Target, a cyclase: MVYVLIRHVVEDFSKWKPGFDEHGSTRKKSGSKGGMLFRTSDDPNSLAILFEWDTIENARKFTESAELKQKMEEVGVISKPEIIFLDKIEDVIV

Starting antibody Fv, with heavy (HC) and light (LC) chains each numbered sequentially: VH: QVQLVQSGAEVKKPGASVKVSCKASGYTFTSKLTHWVRQAPGQGLEWMGRIIQASGDAKYAPRLQDRVTMTRDTSTSTVYMELSSLRSEDTAVYYCARLGFLLTEYWGQGTTVTVSS VL: DVVMTQSPLSLPVTLGQPASISCKSSQSHLYSDGNIEYNWFQQRPGQSPRRLIYEVSKRASGVPDRFSGSGSGTDFTLKISRVEAEDVGVYYCMQRDYNFATFGQGTRLEIK

Modelled complex:
Amino acid sequence: MVYVLIRHVVEDFSKWKPGFDEHGSTRKKSGSKGGMLFRTSDDPNSLAILFEWDTIENARKFTESAELKQKMEEVGVISKPEIIFLDKIEDVIV
Amino acid sequence: QVQLVQSGAEVKKPGASVKVSCKASGYTFTSKLTHWVRQAPGQGLEWMGRIIQASGDAKYAPRLQDRVTMTRDTSTSTVYMELSSLRSEDTAVYYCARLGFLLTEYWGQGTTVTVSS
Amino acid sequence: DVVMTQSPLSLPVTLGQPASISCKSSQSHLYSDGNIEYNWFQQRPGQSPRRLIYEVSKRASGVPDRFSGSGSGTDFTLKISRVEAEDVGVYYCMQRDYNFATFGQGTRLEIK
């Protein structure tokens, strides 16, 4: 189980969100186990997504694909996406 | 097939303003961030600014921010660049471009603006 | 204010030989919220600019593999492994995020 942190800015969250949701079945088929979607407090269009993924190989295949790049532009991503692959060390209770 | 079509050539006097249009035709992209770039005769490319078509939010090159305004008309898929207080140094070809960080690259054909007395 | 400095500004090259163009940014951390990206553009005589390289080293669609980009920090390089006649033109580096962009001065490549 690995994690993927994605940061990018979108032109308009309300236009981006439906397209992101529709892409969910593709993410699941590609190995995504779900995650959390965040926005920054001072810019509602600056987003962070923390995904759980089944393997790093599947996560890299998905995140580096031309299909994802095209989808991101179609749904309104307007910044260079930052993509970081993470191994969880522990759950922090407090 | 996306194509950026710009308005035609303009001849202006010093002190006037010019407004250049850039219309997207063909398929409509949801990501609409348009740059404006100019090139004086025999000179290099100069970035002027960009506009986010969805919000109308614009950012300008510091050297031009007092004279340039970028606007959009979402109903016609058109963005505009207006440059005021024209000088002879503003004689250039003005390009609009959609330059995505991933795949997208489209350039307008260029608009020649000549400022002469 | 970011300045992108290219070297050389004029580059005469013998057909079939390699060429190398350097670009240096005055700042490595320009803008608060965007990842910085570095591009290379080609402008052939009488044409609009064309992107060759994005994200420092990735070739744009349709760009021949004789073009390559590299670099880190503030120093970036465009290389052409074997110059062809169609490569005549002016080459620009560009630094940007989603708010601002800056071009270098340009490097004029000519066949000598």

All structures and changes in binding described here are computed predictions, not measurements.

## Round 1

Changing HC Ser31 to Lys, HC Ile52 to Ala and HC Leu102 to Thr is expected to hurt. Originally, the isoleucine rests against target Glu11 and Ile78, and the leucine against target Lys69, Met72, Glu73 and Pro81. Smaller side chains may sacrifice this packing, but the variant cannot be placed reliably.

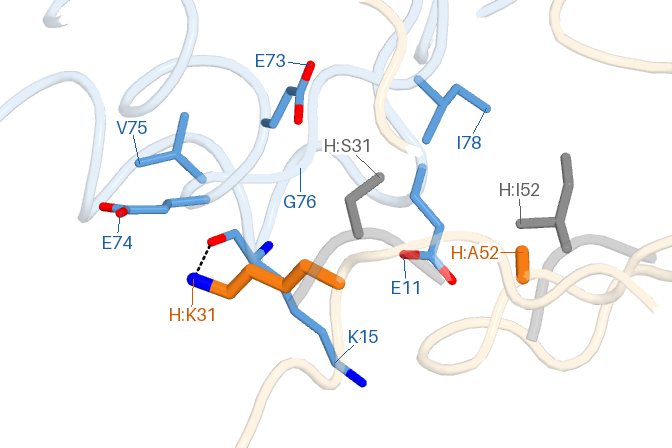
HC Ser31 to Lys and Ile52 to Ala near target Glu11 and Ile78, with old side chains gray, new ones orange and target residues blue. In every panel, a dashed line is a polar contact in that particular model; the text counts only contacts that most of the models share.

## Round 2

With HC Ser31 to Thr, HC Leu102 to Lys and LC Glu55 to Asp, the design ranks far worse than the start. Its geometry is uncertain, though a lysine at HC 102 would plausibly bring positive charge into a partly nonpolar patch beside target Lys69.

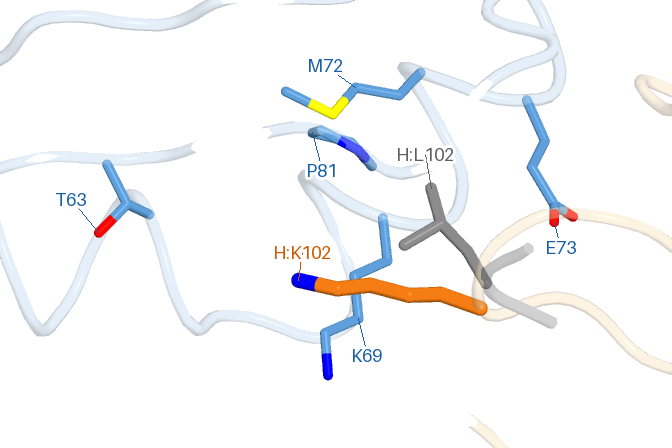
HC Leu102 to Lys, overlaid on the earlier pose near target Lys69 and Met72.

## Round 3

HC Leu102 to Phe, LC Glu37 to Asp and LC Tyr98 to Asp give a poorer predicted binder. The tyrosine normally covers target Val9, Ile78 and Ser79, a largely hydrophobic surface unlikely to suit a carboxylate. Without a dependable model, the cause stays open.

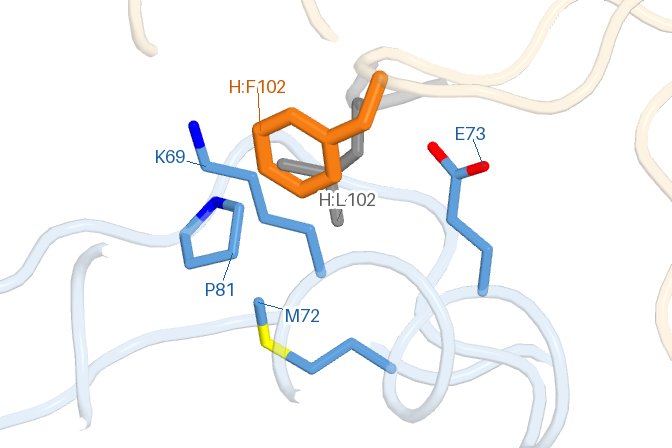
HC Leu102 to Phe beside target Met72 and Pro81.

## Round 4

Together, HC Ala54 to Glu, HC Gly100 to Arg and HC Thr104 to Tyr are expected to hurt badly. The new contacts are unclear. The old ones suggest that glutamate could repel target Glu11, while losing threonine could cost a hydrogen bond to target Glu73.

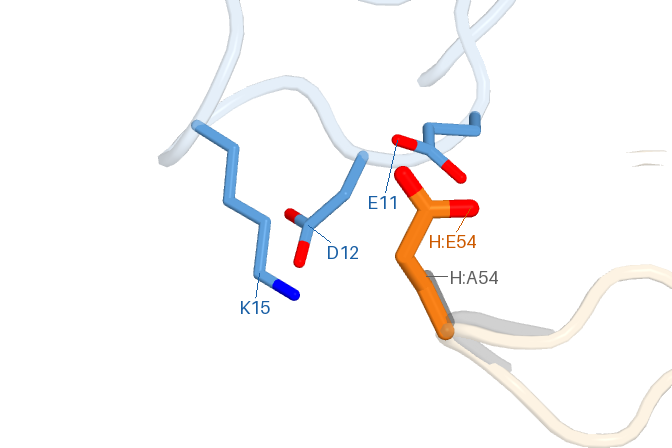
HC Ala54 to Glu, overlaid on the earlier pose near target Glu11 and Asp12.

## Round 5

The pair HC Leu102 to Met and LC Ile36 to Pro ranks better and becomes the current lead. Methionine retains the contact with target Lys69 and the backbone hydrogen bond to Glu73, but loses leucine's other packing. Neighboring HC Phe101 leaves target Ile78 to engage Met72 and Glu73, while the proline only grazes target Lys80. A flexible methionine or a stiffer LC loop might let the interface settle, but their effects cannot be separated.

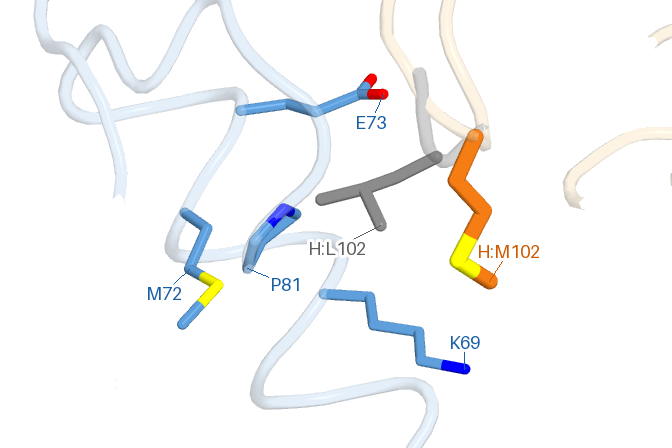
HC Leu102 to Met among target Lys69, Met72 and Glu73.

## Round 6

HC Gln53 to Glu with LC Asn35 to Gly ranks worse than the current lead. Glycine loses the asparagine's hydrogen bonds to target Lys80, and the glutamate merely brushes target Glu11. A new salt bridge from LC Asp33 to target Arg7 apparently fails to compensate.

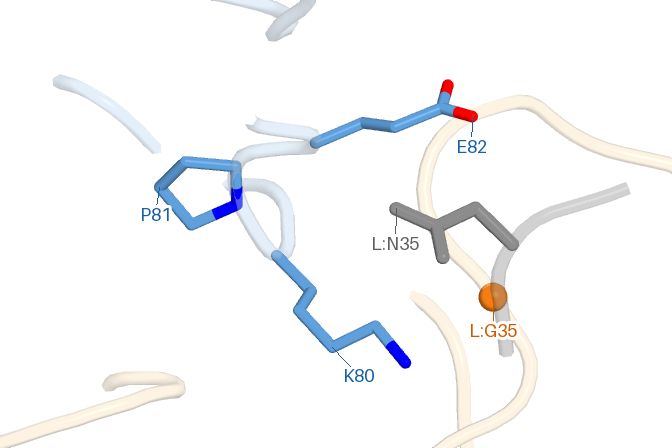
LC Asn35 to Gly beside target Lys80 and Glu82.

## Round 7

HC Ser31 to Pro and LC Tyr98 to Leu leave predicted binding about the same, so neither is kept. Proline gains packing against target Glu73, while leucine holds target Val9 and Ile78 but releases Ser79. Gains and losses may cancel.

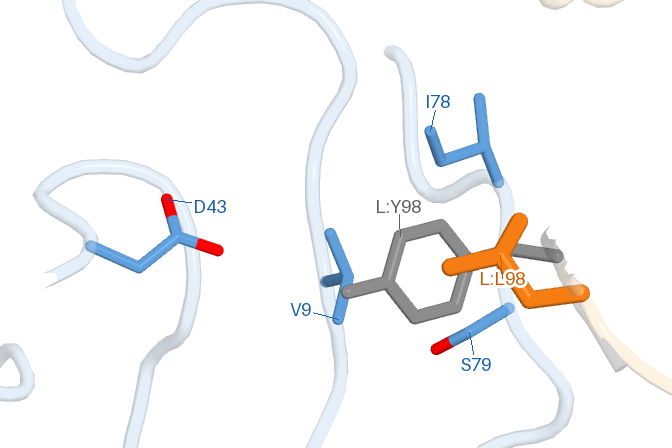
LC Tyr98 to Leu near target Val9, Ile78 and Ser79.

## Round 8

Substituting HC Met102 to Asp and LC Lys58 to Trp yields a much poorer predicted binder, with no trustworthy placement. Tryptophan removes a like charge near target Lys69, but any benefit is outweighed, perhaps by its bulk or by aspartate's inability to pack like methionine.

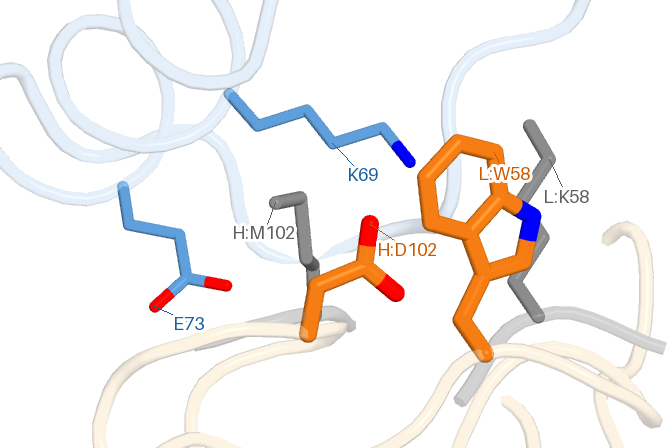
HC Met102 to Asp and LC Lys58 to Trp near target Lys69 and Glu73.

## Round 9

Pairing HC Ser31 to Pro with LC Tyr98 to Phe is expected to hurt. Phenylalanine preserves the tyrosine's contacts, and proline here only skims target Glu11. HC Phe101 loses packing as HC Met102 gains some, so the contacts offer no clear explanation.

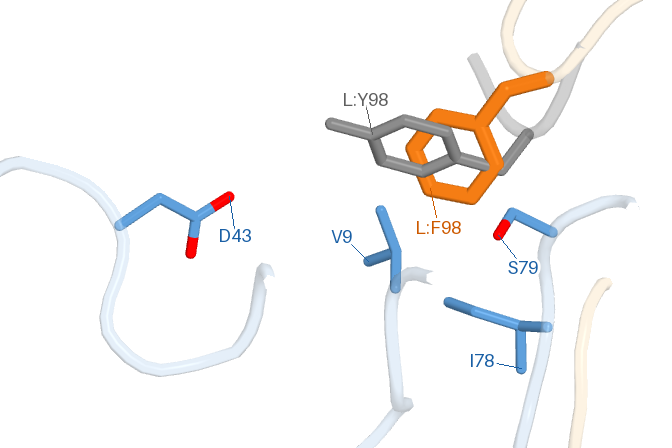
LC Tyr98 to Phe near target Val9, Ile78 and Ser79.

## Round 10

The combination of HC Ser31 to Gly, HC Phe101 to Leu and LC Glu37 to Leu ranks worse. Phenylalanine spans target Met72, Glu73, Val77, Ser79, Lys80 and Pro81, whereas its replacement lies against Ser79 alone, keeping the backbone bond to Glu73. That lost coverage probably outweighs glycine's new backbone bond to target Glu11.

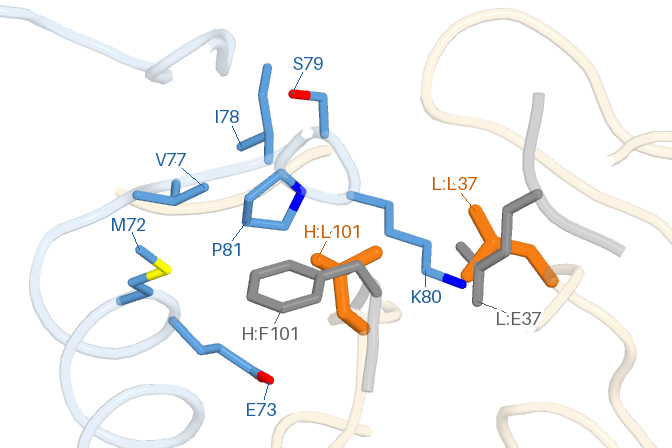
HC Phe101 to Leu and LC Glu37 to Leu around target Ser79 and Lys80.

## Round 11

HC Phe101 to Glu, LC Tyr54 to Gln and LC Glu55 to Gln are expected to hurt severely. No convincing complex emerges. Exchanging the broadly packed HC ring for a charged group that prefers water is a likely contributor.

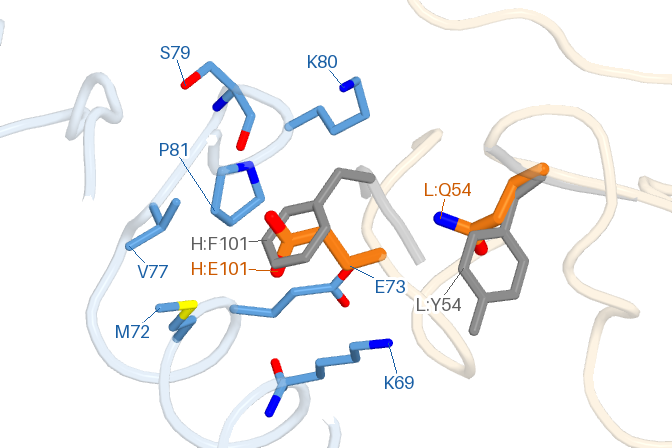
HC Phe101 to Glu and LC Tyr54 to Gln, overlaid on the earlier pose near target Lys69, Glu73 and Lys80.

## Round 12

HC Phe29 to Asn, HC Ser31 to Pro and LC Glu37 to Asp make a better predicted binder, and all three enter the current lead. Proline trades serine's faint contact with target Glu11 for packing against Glu73. Asparagine just reaches target Glu73 and Glu74, where phenylalanine had no stable contact, and aspartate stays against target Lys80. The first HC loop may now fit the target helix better, although proline brought no net gain with its earlier partners.

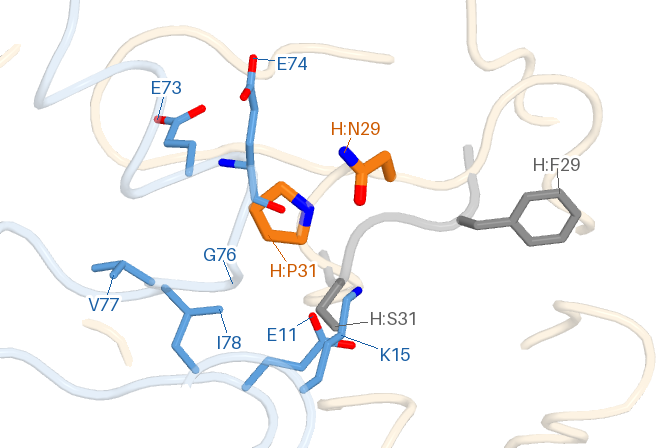
HC Ser31 to Pro and Phe29 to Asn near target Glu11, Glu73 and Glu74.

## Round 13

LC Tyr31 to Asp plus LC Tyr98 to Leu is expected to help, and both are carried forward. Aspartate gives up contacts with target Lys80 and Glu82, while leucine maintains those with target Val9, Ile78 and Ser79. HC Phe101 shifts toward target Ile78, and HC Met102 gains target Met72 and Glu73. This repacking may explain the result, since the same leucine was part of a neutral pair in round 7.

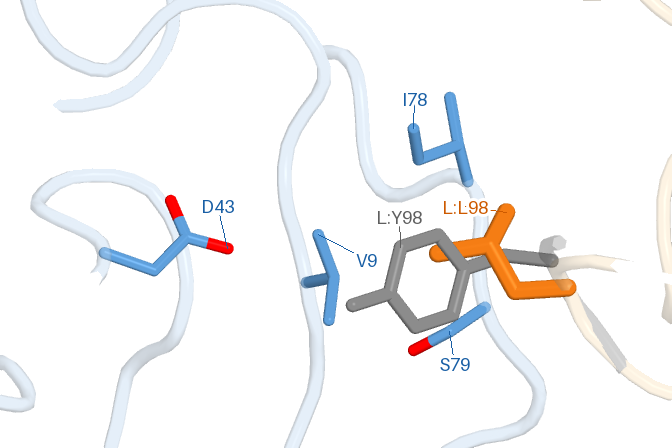
LC Tyr98 to Leu against target Val9, Ile78 and Ser79.

## Round 14

After HC Thr30 to Phe, HC Pro31 to Asn and HC Met102 to Glu, the design ranks far worse. Glutamate forms a salt bridge with target Lys69, and phenylalanine finds new contacts around target Glu74. However, methionine's packing against target Met72, Glu73 and Pro81 disappears, as does proline's against Glu73. An added charge pair seems a poor replacement for that close fit.

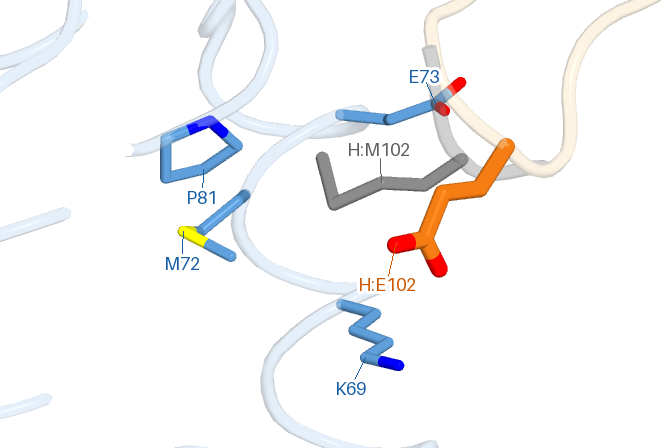
HC Met102 to Glu among target Lys69, Met72 and Pro81.

## Round 15

HC Gly100 to Asp and LC Tyr54 to His produce a far poorer predicted binder. Aspartate puts negative charge beside target Glu73, which loses its hydrogen bonds to the backbone of HC Met102 and Leu103. Repulsion probably disturbs this anchor. Histidine also drops the tyrosine's hydrogen bond to target Lys69.

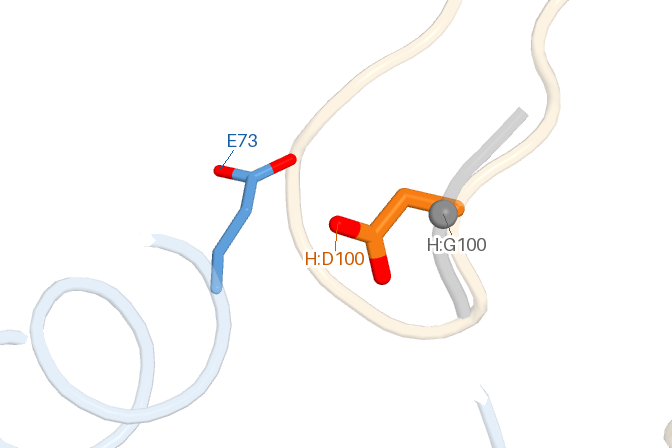
HC Gly100 to Asp beside target Glu73.

## Round 16

Changing LC Pro36 to Val and LC Leu98 to Met is expected to hurt. Both positions keep their contacts, so the cost may be indirect: HC Leu33 parts from target Ile78, and LC Asn35 loses its bond to the backbone of target Lys80.

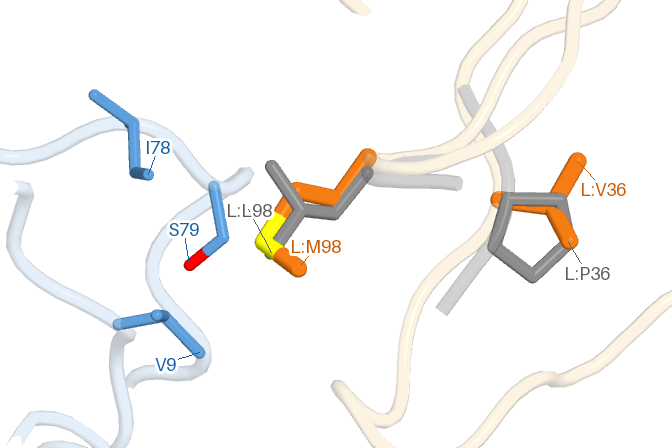
LC Leu98 to Met and Pro36 to Val, with target Val9, Ile78 and Ser79.

## Round 17

A variant with HC Asn29 to Ser and HC Pro31 to Gly ranks worse. The asparagine's light contacts and the proline's packing against target Glu73 vanish, along with the bond from LC Tyr54 to target Lys69. Smaller, more flexible residues may hold this loop less well against the helix.

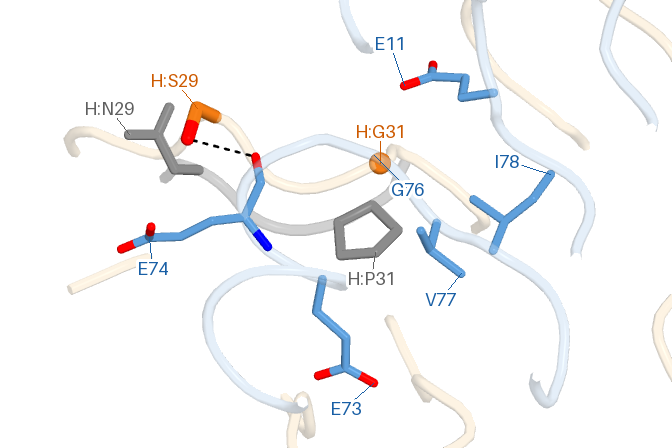
HC Pro31 to Gly and Asn29 to Ser near target Glu11, Glu73 and Glu74.

## Round 18

HC Thr104 to Arg and LC Pro36 to Arg are expected to hurt greatly. Both keep their backbone hydrogen bonds, but threonine's side-chain bond to target Glu73 is lost and no salt bridge replaces it. Contacts with target Lys69, Ile78 and Lys80 also drop away elsewhere, suggesting that the long arginines disrupt the fit.

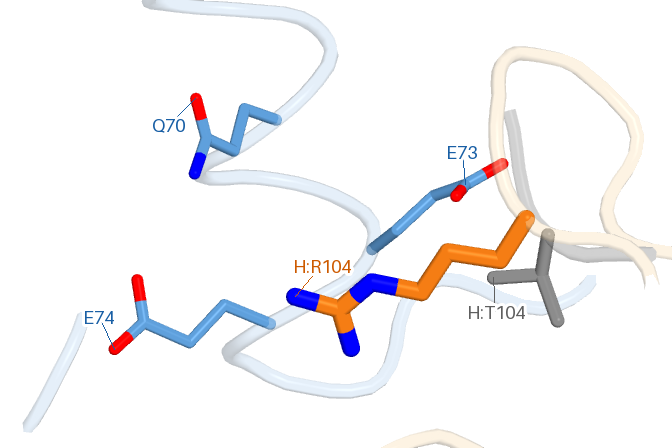
HC Thr104 to Arg near target Gln70, Glu73 and Glu74.

## What this target favors

The best design is the lead from round 13, which ranks far better than the start: VH: QVQLVQSGAEVKKPGASVKVSCKASGYTNTPKLTHWVRQAPGQGLEWMGRIIQASGDAKYAPRLQDRVTMTRDTSTSTVYMELSSLRSEDTAVYYCARLGFMLTEYWGQGTTVTVSS VL: DVVMTQSPLSLPVTLGQPASISCKSSQSHLDSDGNPDYNWFQQRPGQSPRRLIYEVSKRASGVPDRFSGSGSGTDFTLKISRVEAEDVGVYYCMQRDLNFATFGQGTRLEIK

It carries HC Phe29 to Asn, Ser31 to Pro and Leu102 to Met, with LC Tyr31 to Asp, Ile36 to Pro, Glu37 to Asp and Tyr98 to Leu.

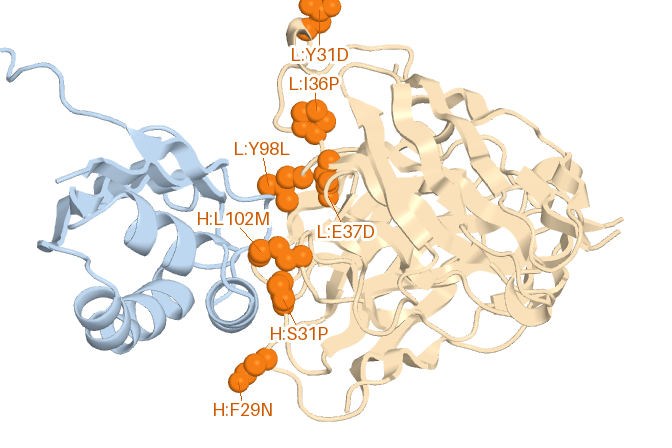
The whole final complex, with the target pale blue, the binder pale orange and substituted side chains as orange spheres.

Because substitutions come in groups, preferences at single positions are inferences. The predictions favor anchoring target Glu73 through the backbone of HC 102 to 104 and the hydroxyl of HC Thr104, with a small glycine at HC 100 and HC Pro31 packed nearby. Around that anchor they favor hydrophobic side chains: an aromatic ring at HC 101, methionine or leucine at HC 102, and HC Leu33, HC Ile52 and LC Leu98 over target Ile78. Hydrogen bonds from LC Asn35 and the LC Pro36 backbone to target Lys80, and from LC Tyr54 to target Lys69, complete the interface.

The predictions disfavor charged residues at HC 100, 101, 102 or 104, even when an opposite charge lies nearby, and substitutions that give up close packing or the hydrogen bonds to target Glu73 and Lys80.